Researcher: A histidine sits in a loop between the helices of this site, with two aspartates close by. The target is a bacterial nucleotidyltransferase substrate binding protein like protein, and the design is a 65-residue minibinder.

Target sequence: MCKDKDKVRLQHMLDAAVKAIEFTKVRKREELDKDELLALALVRLLEILGEAAKGVSVPTRNKFPAIPWKSIAGTRDRLIHGYYDVDLNIVWKIITEDLPALKTQLEKLLAKRP

Starting binder: HEEEEEEEEEAEEMEIFIDVMKEMLKAEGIKMPSLTILYYYSELKRAGSLTLESLFRVLLKAAQQ

Folding the sequences together gives this model.
Amino acid sequence: MCKDKDKVRLQHMLDAAVKAIEFTKVRKREELDKDELLALALVRLLEILGEAAKGVSVPTRNKFPAIPWKSIAGTRDRLIHGYYDVDLNIVWKIITEDLPALKTQLEKLLAKRP
Amino acid sequence: HEEEEEEEEEAEEMEIFIDVMKEMLKAEGIKMPSLTILYYYSELKRAGSLTLESLFRVLLKAAQQ
């Protein structure tokens, strides 16, 4: 059973994933090298996703083990090389390759099915 | 500067490890997210035990769960 706090955190995860997918949908990887605002926005969205995942309770996470909770939490920190350089190649891979499936999983979690 | 070269080498290493792992896992019929491979890469690197073999072994074990 999802607690009310868990539903909020799951919704924050979904919102961040949806925005990241939308921001990249009409763009090319190379645009991240030229558009610092876009790149910062995508990194921030991954941070929001990870922080929200950290806040989902253990019982809820145990009910949905197909979601890689530990992997999602802290993703931004793993993308930073040295002091502050973020690996935009991997940011792009995560958003374009990983987040669509996560989005679908979160939508199923949050939806009531007739 | 020397720190910039180390950061570029680290980024290249991480990207290569992820790409190689995706190919090796695909050959085993396993589809694994980049964010999951990154998690285990980071864990093994911090522990000082990162190799292509050690990462692949851990990822295969994770896929069986």

How do they meet?

Modeller: The structures and outcomes here all come from computation, with no measurement behind them. The binder's first helix lies against that histidine, target H81, and runs past D87, I90 and K93. Its second helix meets target S71, R78, L79 and D98. Every residue we discuss from position 68 upward is the target's.

Researcher: Take the starting design as the parent, meaning the best so far. Does E10Q+A11Q+L38W make it a weaker binder?

Modeller: Yes, it is predicted to be much weaker. In the parent, binder L38 rests against target R78 and L79, A11 meets H81, and E10 grazes H81 and G82. Tryptophan may be too bulky at 38, but the variant has no reliable placement in which to check that.

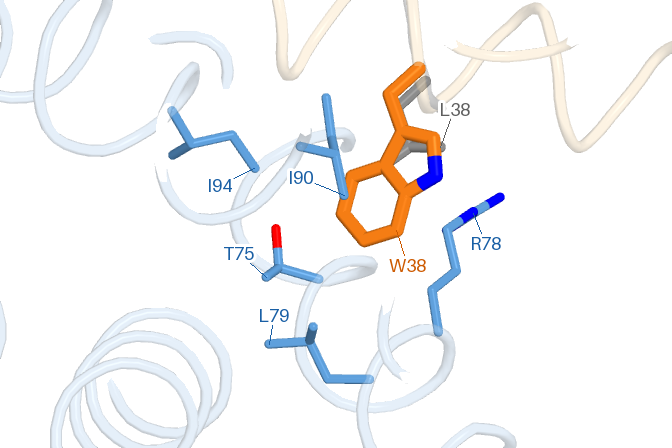
L38W near target R78, L79 and I90, with the old side chain gray, the new one orange and target residues blue. Each close-up shows one of several predicted models, with close polar atoms joined by dashes; the text follows the consensus of the predictions, so the two can differ.

Researcher: Rate E10A+P33Q+S42D as a change to binding.

Modeller: Very harmful, the prediction says. Binder P33 originally lies against target D98, and S42 against R78. Losing proline could loosen the loop entering the second helix. Aspartate might seem a natural partner for R78, but no dependable complex emerges to show such a pair.

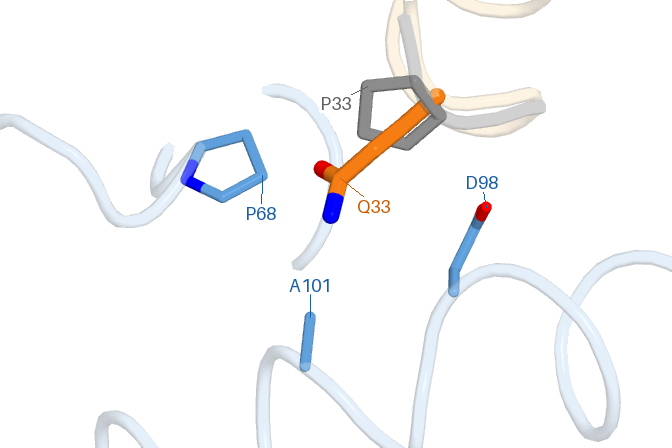
P33Q beside target P68, D98 and A101.

Researcher: My colleague thinks H1N+A11R+L35M binds more poorly than the parent. Is that true?

Modeller: No, it is predicted to bind more strongly, and it becomes the parent. Binder R11 keeps alanine's contact with target H81, reaches D87 and forms a salt bridge with D85, so a long, positive side chain appears to suit this acidic loop. M35 keeps leucine's contacts with I72, I94 and D98, including the backbone hydrogen bond to D98, but leaves P68 and S71. Position 1 makes no lasting contact either way. The salt bridge is a plausible cause, though this trial does not isolate it.

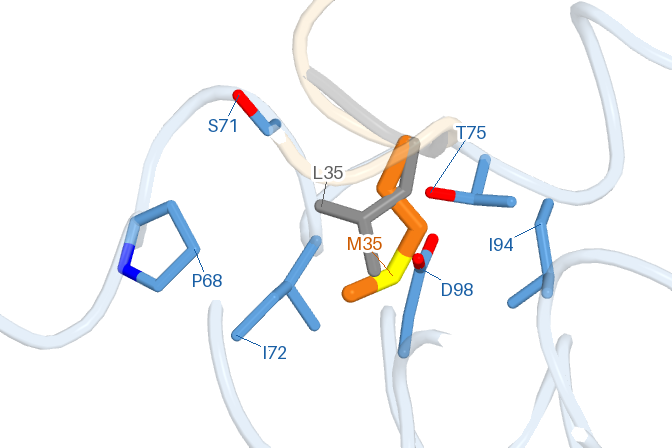
L35M among target P68, S71, I72, T75, I94 and D98.

Researcher: Does E7F+E15K+L38M weaken this new parent?

Modeller: Yes, modelled binding falls sharply. Binder E7 and E15 sit near target D85 and D87 respectively, so removing their negative charges looks attractive. However, E15 also hydrogen-bonds to N89 and touches I90, and L38 is disturbed too. The variant's position is too uncertain to separate these effects.

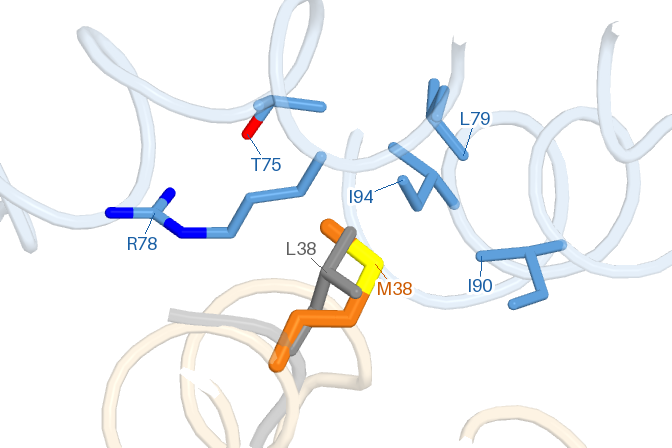
L38M near target T75, R78, L79, I90 and I94.

Researcher: How would you rate E10T+D19Q+Y39D?

Modeller: Most likely very harmful to predicted binding. In the parent, E10 touches target H81, D19 forms a salt bridge with K93, and Y39 lies across K70, S71 and R78. No convincing arrangement is found for the variant, perhaps because it gives up both a charge pair and a broad aromatic surface.

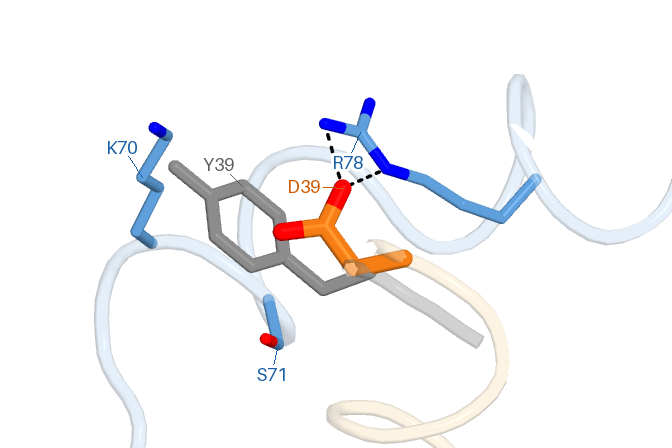
Y39D beside target K70, S71 and R78.

Researcher: Is E15L+T36Y+L38E a poorer binder, as my colleague suspects?

Modeller: Yes, much poorer in the prediction. The replacements remove the side chains that hydrogen-bond to target N89 and S71, from binder positions 15 and 36. They also put a charge where leucine met the nonpolar L79, which could be costly even with R78 nearby. The new contacts cannot be assigned reliably.

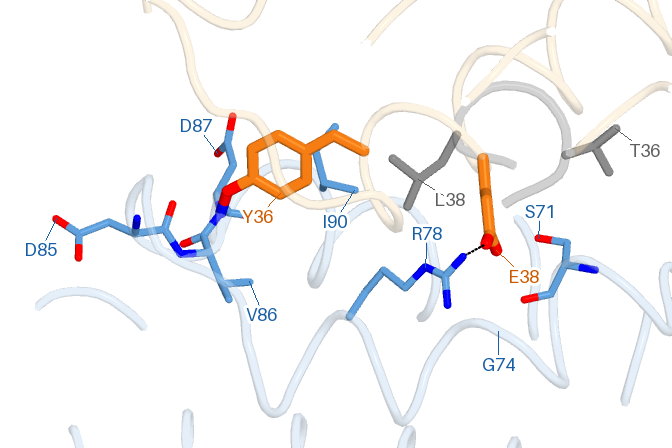
L38E and T36Y with target S71, R78, D87 and I90.

Researcher: Does M14R+D19L+L38M make binding weaker?

Modeller: Yes, it is computed to be far weaker. Binder M14 fits against target H81, D87 and I90, where arginine may be hard to accommodate, and leucine at 19 cannot keep the salt bridge to K93. Both are inferences from the parent, since the variant finds no trustworthy fit.

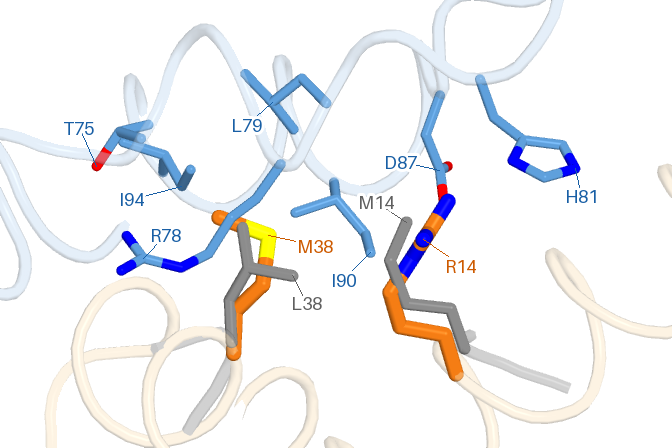
L38M and M14R with target R78, L79, H81, D87 and I90.

Researcher: Rate E7L+M14Q+S42W for me.

Modeller: Harmful, most likely, going by the prediction. Binder L7 keeps target H81 and trades G82 for packing against Y84 and D85. Q14 hydrogen-bonds to H81 and D87, where methionine simply packed, and still touches I90. W42 stays on R78, and E10 gains a hydrogen bond to H81. These contacts look reasonable and do not explain the decline.

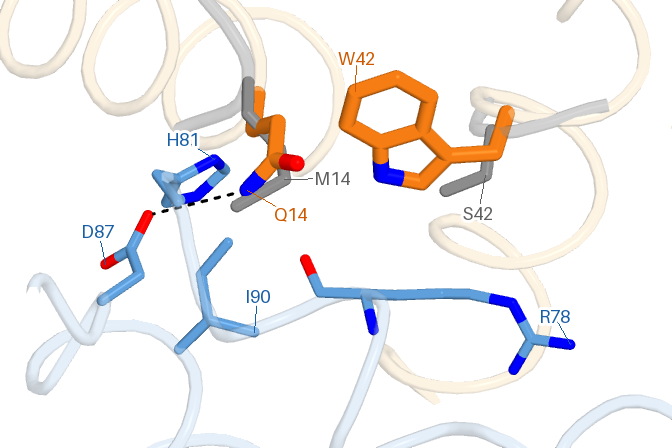
M14Q and S42W with target R78, H81, D87 and I90.

Researcher: My colleague expects E3L+S34V+Y39K to bind less well than the parent. Do you agree?

Modeller: No, predicted binding is stronger, and all three replacements carry forward. Binder V34 keeps serine's backbone hydrogen bond to target D98 and adds packing against K93, I94 and D98, which suggests a small nonpolar side chain is useful there. K39 touches K70, S71 and R78 as tyrosine did, while position 3 stays off the interface. Elsewhere, M35 gains S71 and T75, M14 loses I90, and P33 eases away from D98. No single replacement can take the credit.

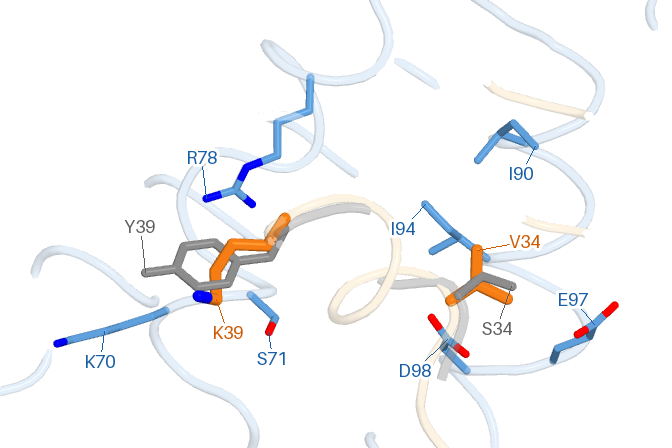
S34V and Y39K with target K70, S71, R78, I94 and D98.

Researcher: Does E10A+E15M+K39E give a weaker binder?

Modeller: Yes, far weaker as modelled. Binder A10 loses a faint touch on the target's H81 loop, and E7 leaves H81 and G82. M15 meets N89 and K93 but lacks glutamate's hydrogen bond and its contacts with D87 and I90. E39 gains a salt bridge to K70 and a hydrogen bond to S71, and E43 also pairs with K70. The losses along the first helix may outweigh those gains.

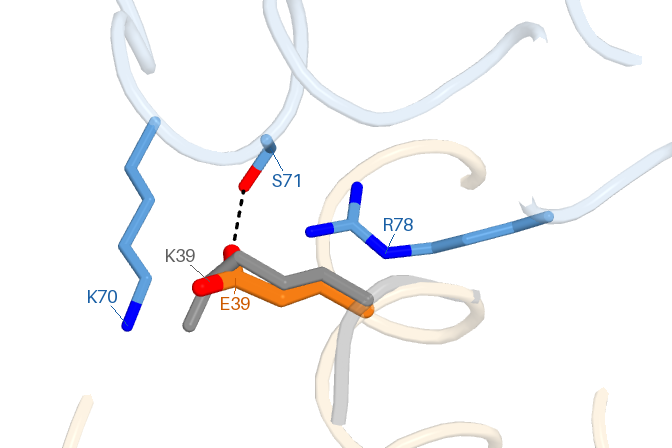
K39E beside target K70, S71 and R78.

Researcher: What is your rating of R11Y+P33I+S42Q?

Modeller: It is expected to be very harmful. Tyrosine cannot reproduce binder R11's salt bridge with target D85. P33 only brushes P68 and D98 in this parent, and S42 touches R78. The lost charge is a reasonable suspect, but the variant's binding mode is unresolved.

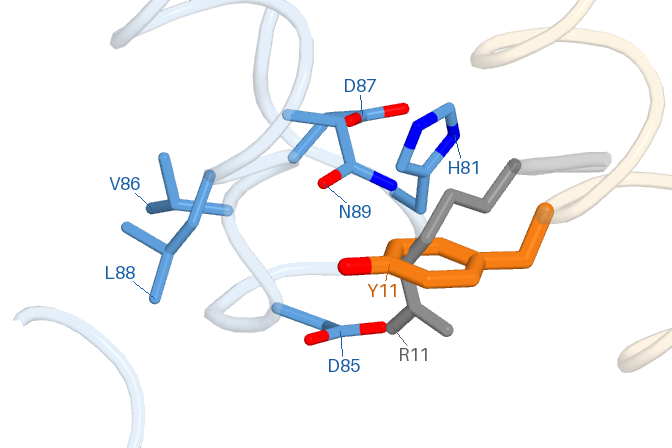
R11Y near target H81, D85 and D87, with the variant laid onto the parent's pose.

Researcher: Is my colleague right that E10M+R11L+K39R binds more poorly?

Modeller: Yes, by a wide predicted margin. Binder R11 again loses the charge that pairs with target D85, while E10 has only a light contact to give up. K39R keeps a positive charge beside K70 and R78, but without a credible complex I cannot call it harmless.

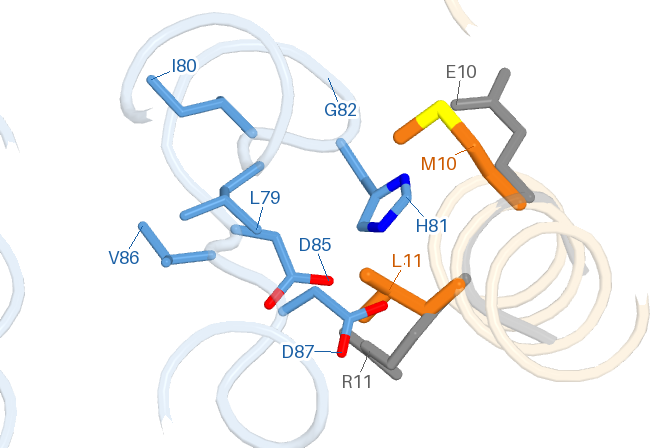
R11L and E10M near target H81, G82, D85 and D87, with the variant superimposed on the parent's pose.

Researcher: Does R11P+E15R+L38E weaken binding?

Modeller: Yes, severely, according to the prediction. Proline removes the salt bridge to target D85 and may distort the binder's first helix. The glutamate that bonds to N89 also goes, as does the leucine against R78 and L79. Any of these could contribute, and the variant cannot be placed with confidence.

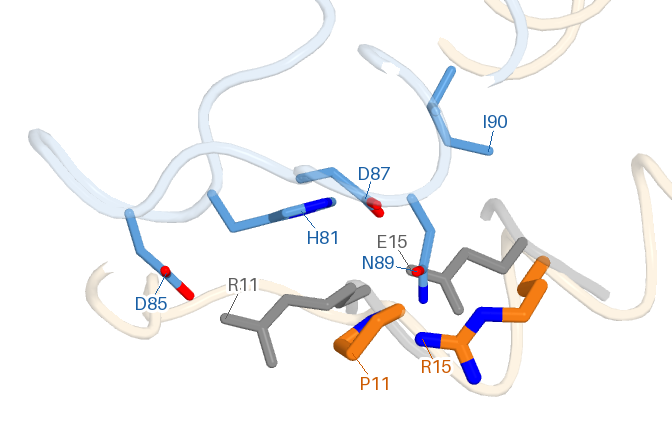
E15R and R11P near target H81, D85, D87 and N89, with the variant overlaid on the parent's pose.

Researcher: Rate I16R+M24R+T36V as a modification.

Modeller: Beneficial, most likely: predicted binding improves, and this becomes the parent. Binder position 36 exchanges a hydrogen bond to target S71 for packing against P68, and M35 also leaves S71. Valine is close to threonine in shape but nonpolar, which may suit the proline ring. Positions 16 and 24 make no persistent target contact before or after, though the arginines could act through the fold or overall charge.

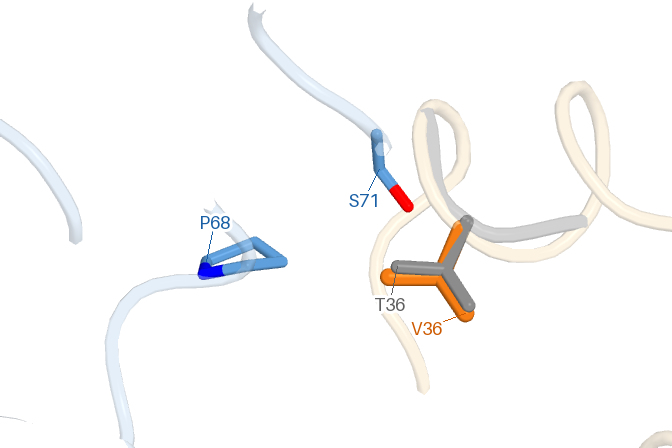
T36V beside target P68 and S71.

Researcher: My colleague puts R11Y+I18Y+K22H below the parent. What is your opinion?

Modeller: The prediction agrees, and the gap is large. Binder Y11 hydrogen-bonds to the backbone of target H81, D85 and V86, but the salt bridge is gone. Y18 leaves I90 for K93 and a hydrogen bond to E97, while H22 loses lysine's pairing with E97. D19 also parts from K93, and L38 from R78 and L79. The new hydrogen bonds apparently cannot make up for so much disruption.

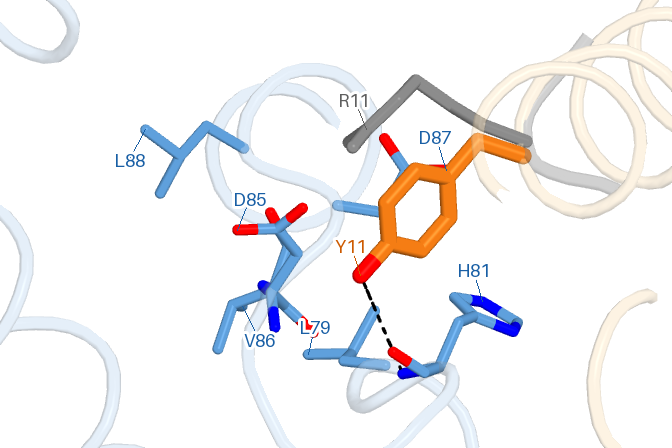
R11Y with target L79, H81, D85, V86 and D87.

Researcher: Does E10A+E15F+A62Y make the binder weaker?

Modeller: Yes, it is predicted to be weaker. Binder A10 still touches target H81, and Y62 just reaches P68 from a position that had no contact. F15 lies against N89, I90 and K93 but loses D87 and the hydrogen bond to N89. That bond may be worth more than relief from the repulsion between E15 and D87.

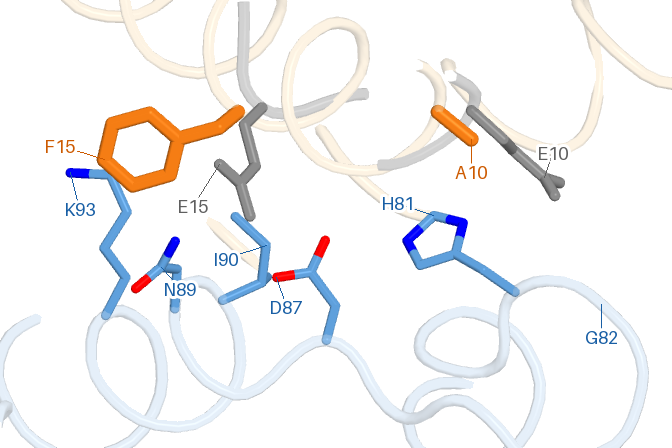
E15F and E10A with target H81, D87, N89, I90 and K93.

Researcher: How does E10D+R11Y+L38F rate?

Modeller: Very harmful, as computed. The shorter binder D10 no longer reaches target H81, and M14 loses that contact too. Y11 spreads over the loop and bonds to the backbone of D85 in place of the salt bridge. F38 keeps R78 and L79 and adds I90. Extra aromatic packing seems a poor exchange for the parent's interactions with the loop.

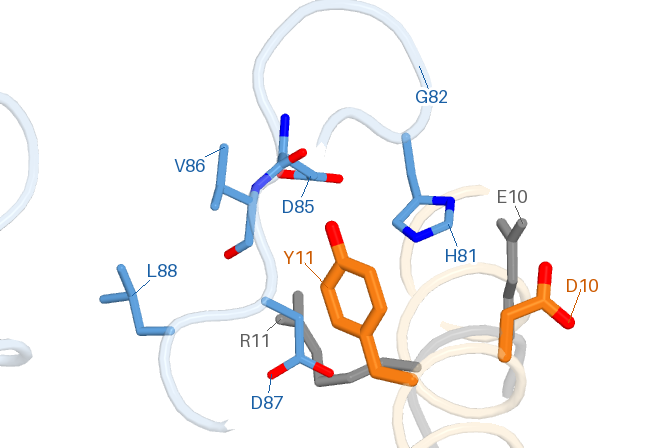
R11Y and E10D with target H81, G82, D85, V86 and D87.

Researcher: Is it true, as my colleague believes, that E15R+K22S+L38A binds more poorly?

Modeller: Yes, it is expected to bind far more poorly. Binder R15 only touches target N89, losing the hydrogen bond and forming no salt bridge with D87. S22 loses the pairing with E97, and A38 scarcely reaches R78 and leaves L79. M14 shifts from D87 toward R78 and I90. Thinner contact at all three replaced positions probably accounts for the drop.

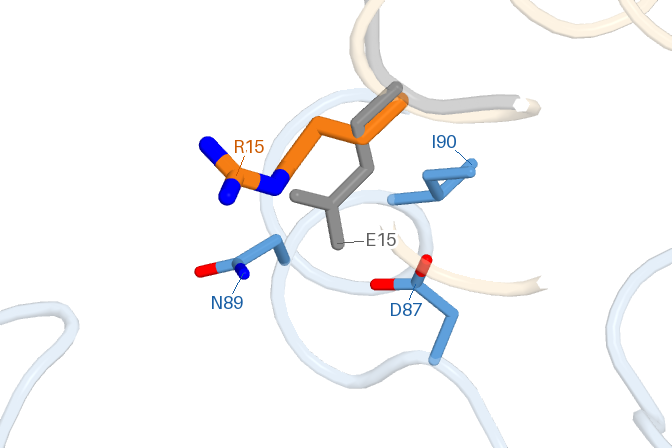
E15R beside target D87, N89 and I90.

Researcher: Which design is best overall?

Modeller: The one combining H1N+A11R+L35M, E3L+S34V+Y39K and I16R+M24R+T36V. It is predicted to bind far better than the start, with a confidently modelled interface.

Final binder: NELEEEEEEEREEMERFIDVMKERLKAEGIKMPVMVILKYYSELKRAGSLTLESLFRVLLKAAQQ

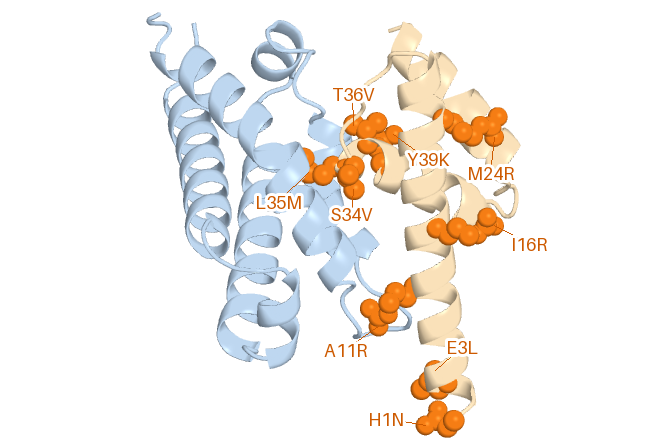
The whole final complex, with the target pale blue, the binder pale orange and side chains that differ from the start as orange spheres.

Researcher: What does this target want from a binder?

Modeller: Because the replacements come in groups, each preference is an inference. On the binder's first helix, the predictions favor arginine at 11 to pair with target D85, methionine at 14 against H81, and glutamate at 15 to bond with N89, despite the nearby D87. They also favor keeping nonpolar I18 on target I90, and the charges of D19 and K22 opposite K93 and E97.

On the second helix, they favor valine, methionine and valine at 34 to 36, covering target I94, I72 and P68 while the backbone at 34 and 35 bonds to D98. Leucine at 38 stays against R78 and L79, with a small serine at 42. Tyrosine or lysine serves at 39, whereas the trials with an acid or arginine there fare much worse.

The predictions argue against trading R11 for an uncharged residue, and against replacing E15 or L38, since every trial that does so falls behind. They also caution against giving up these interactions for added aromatic contact or a new salt bridge elsewhere.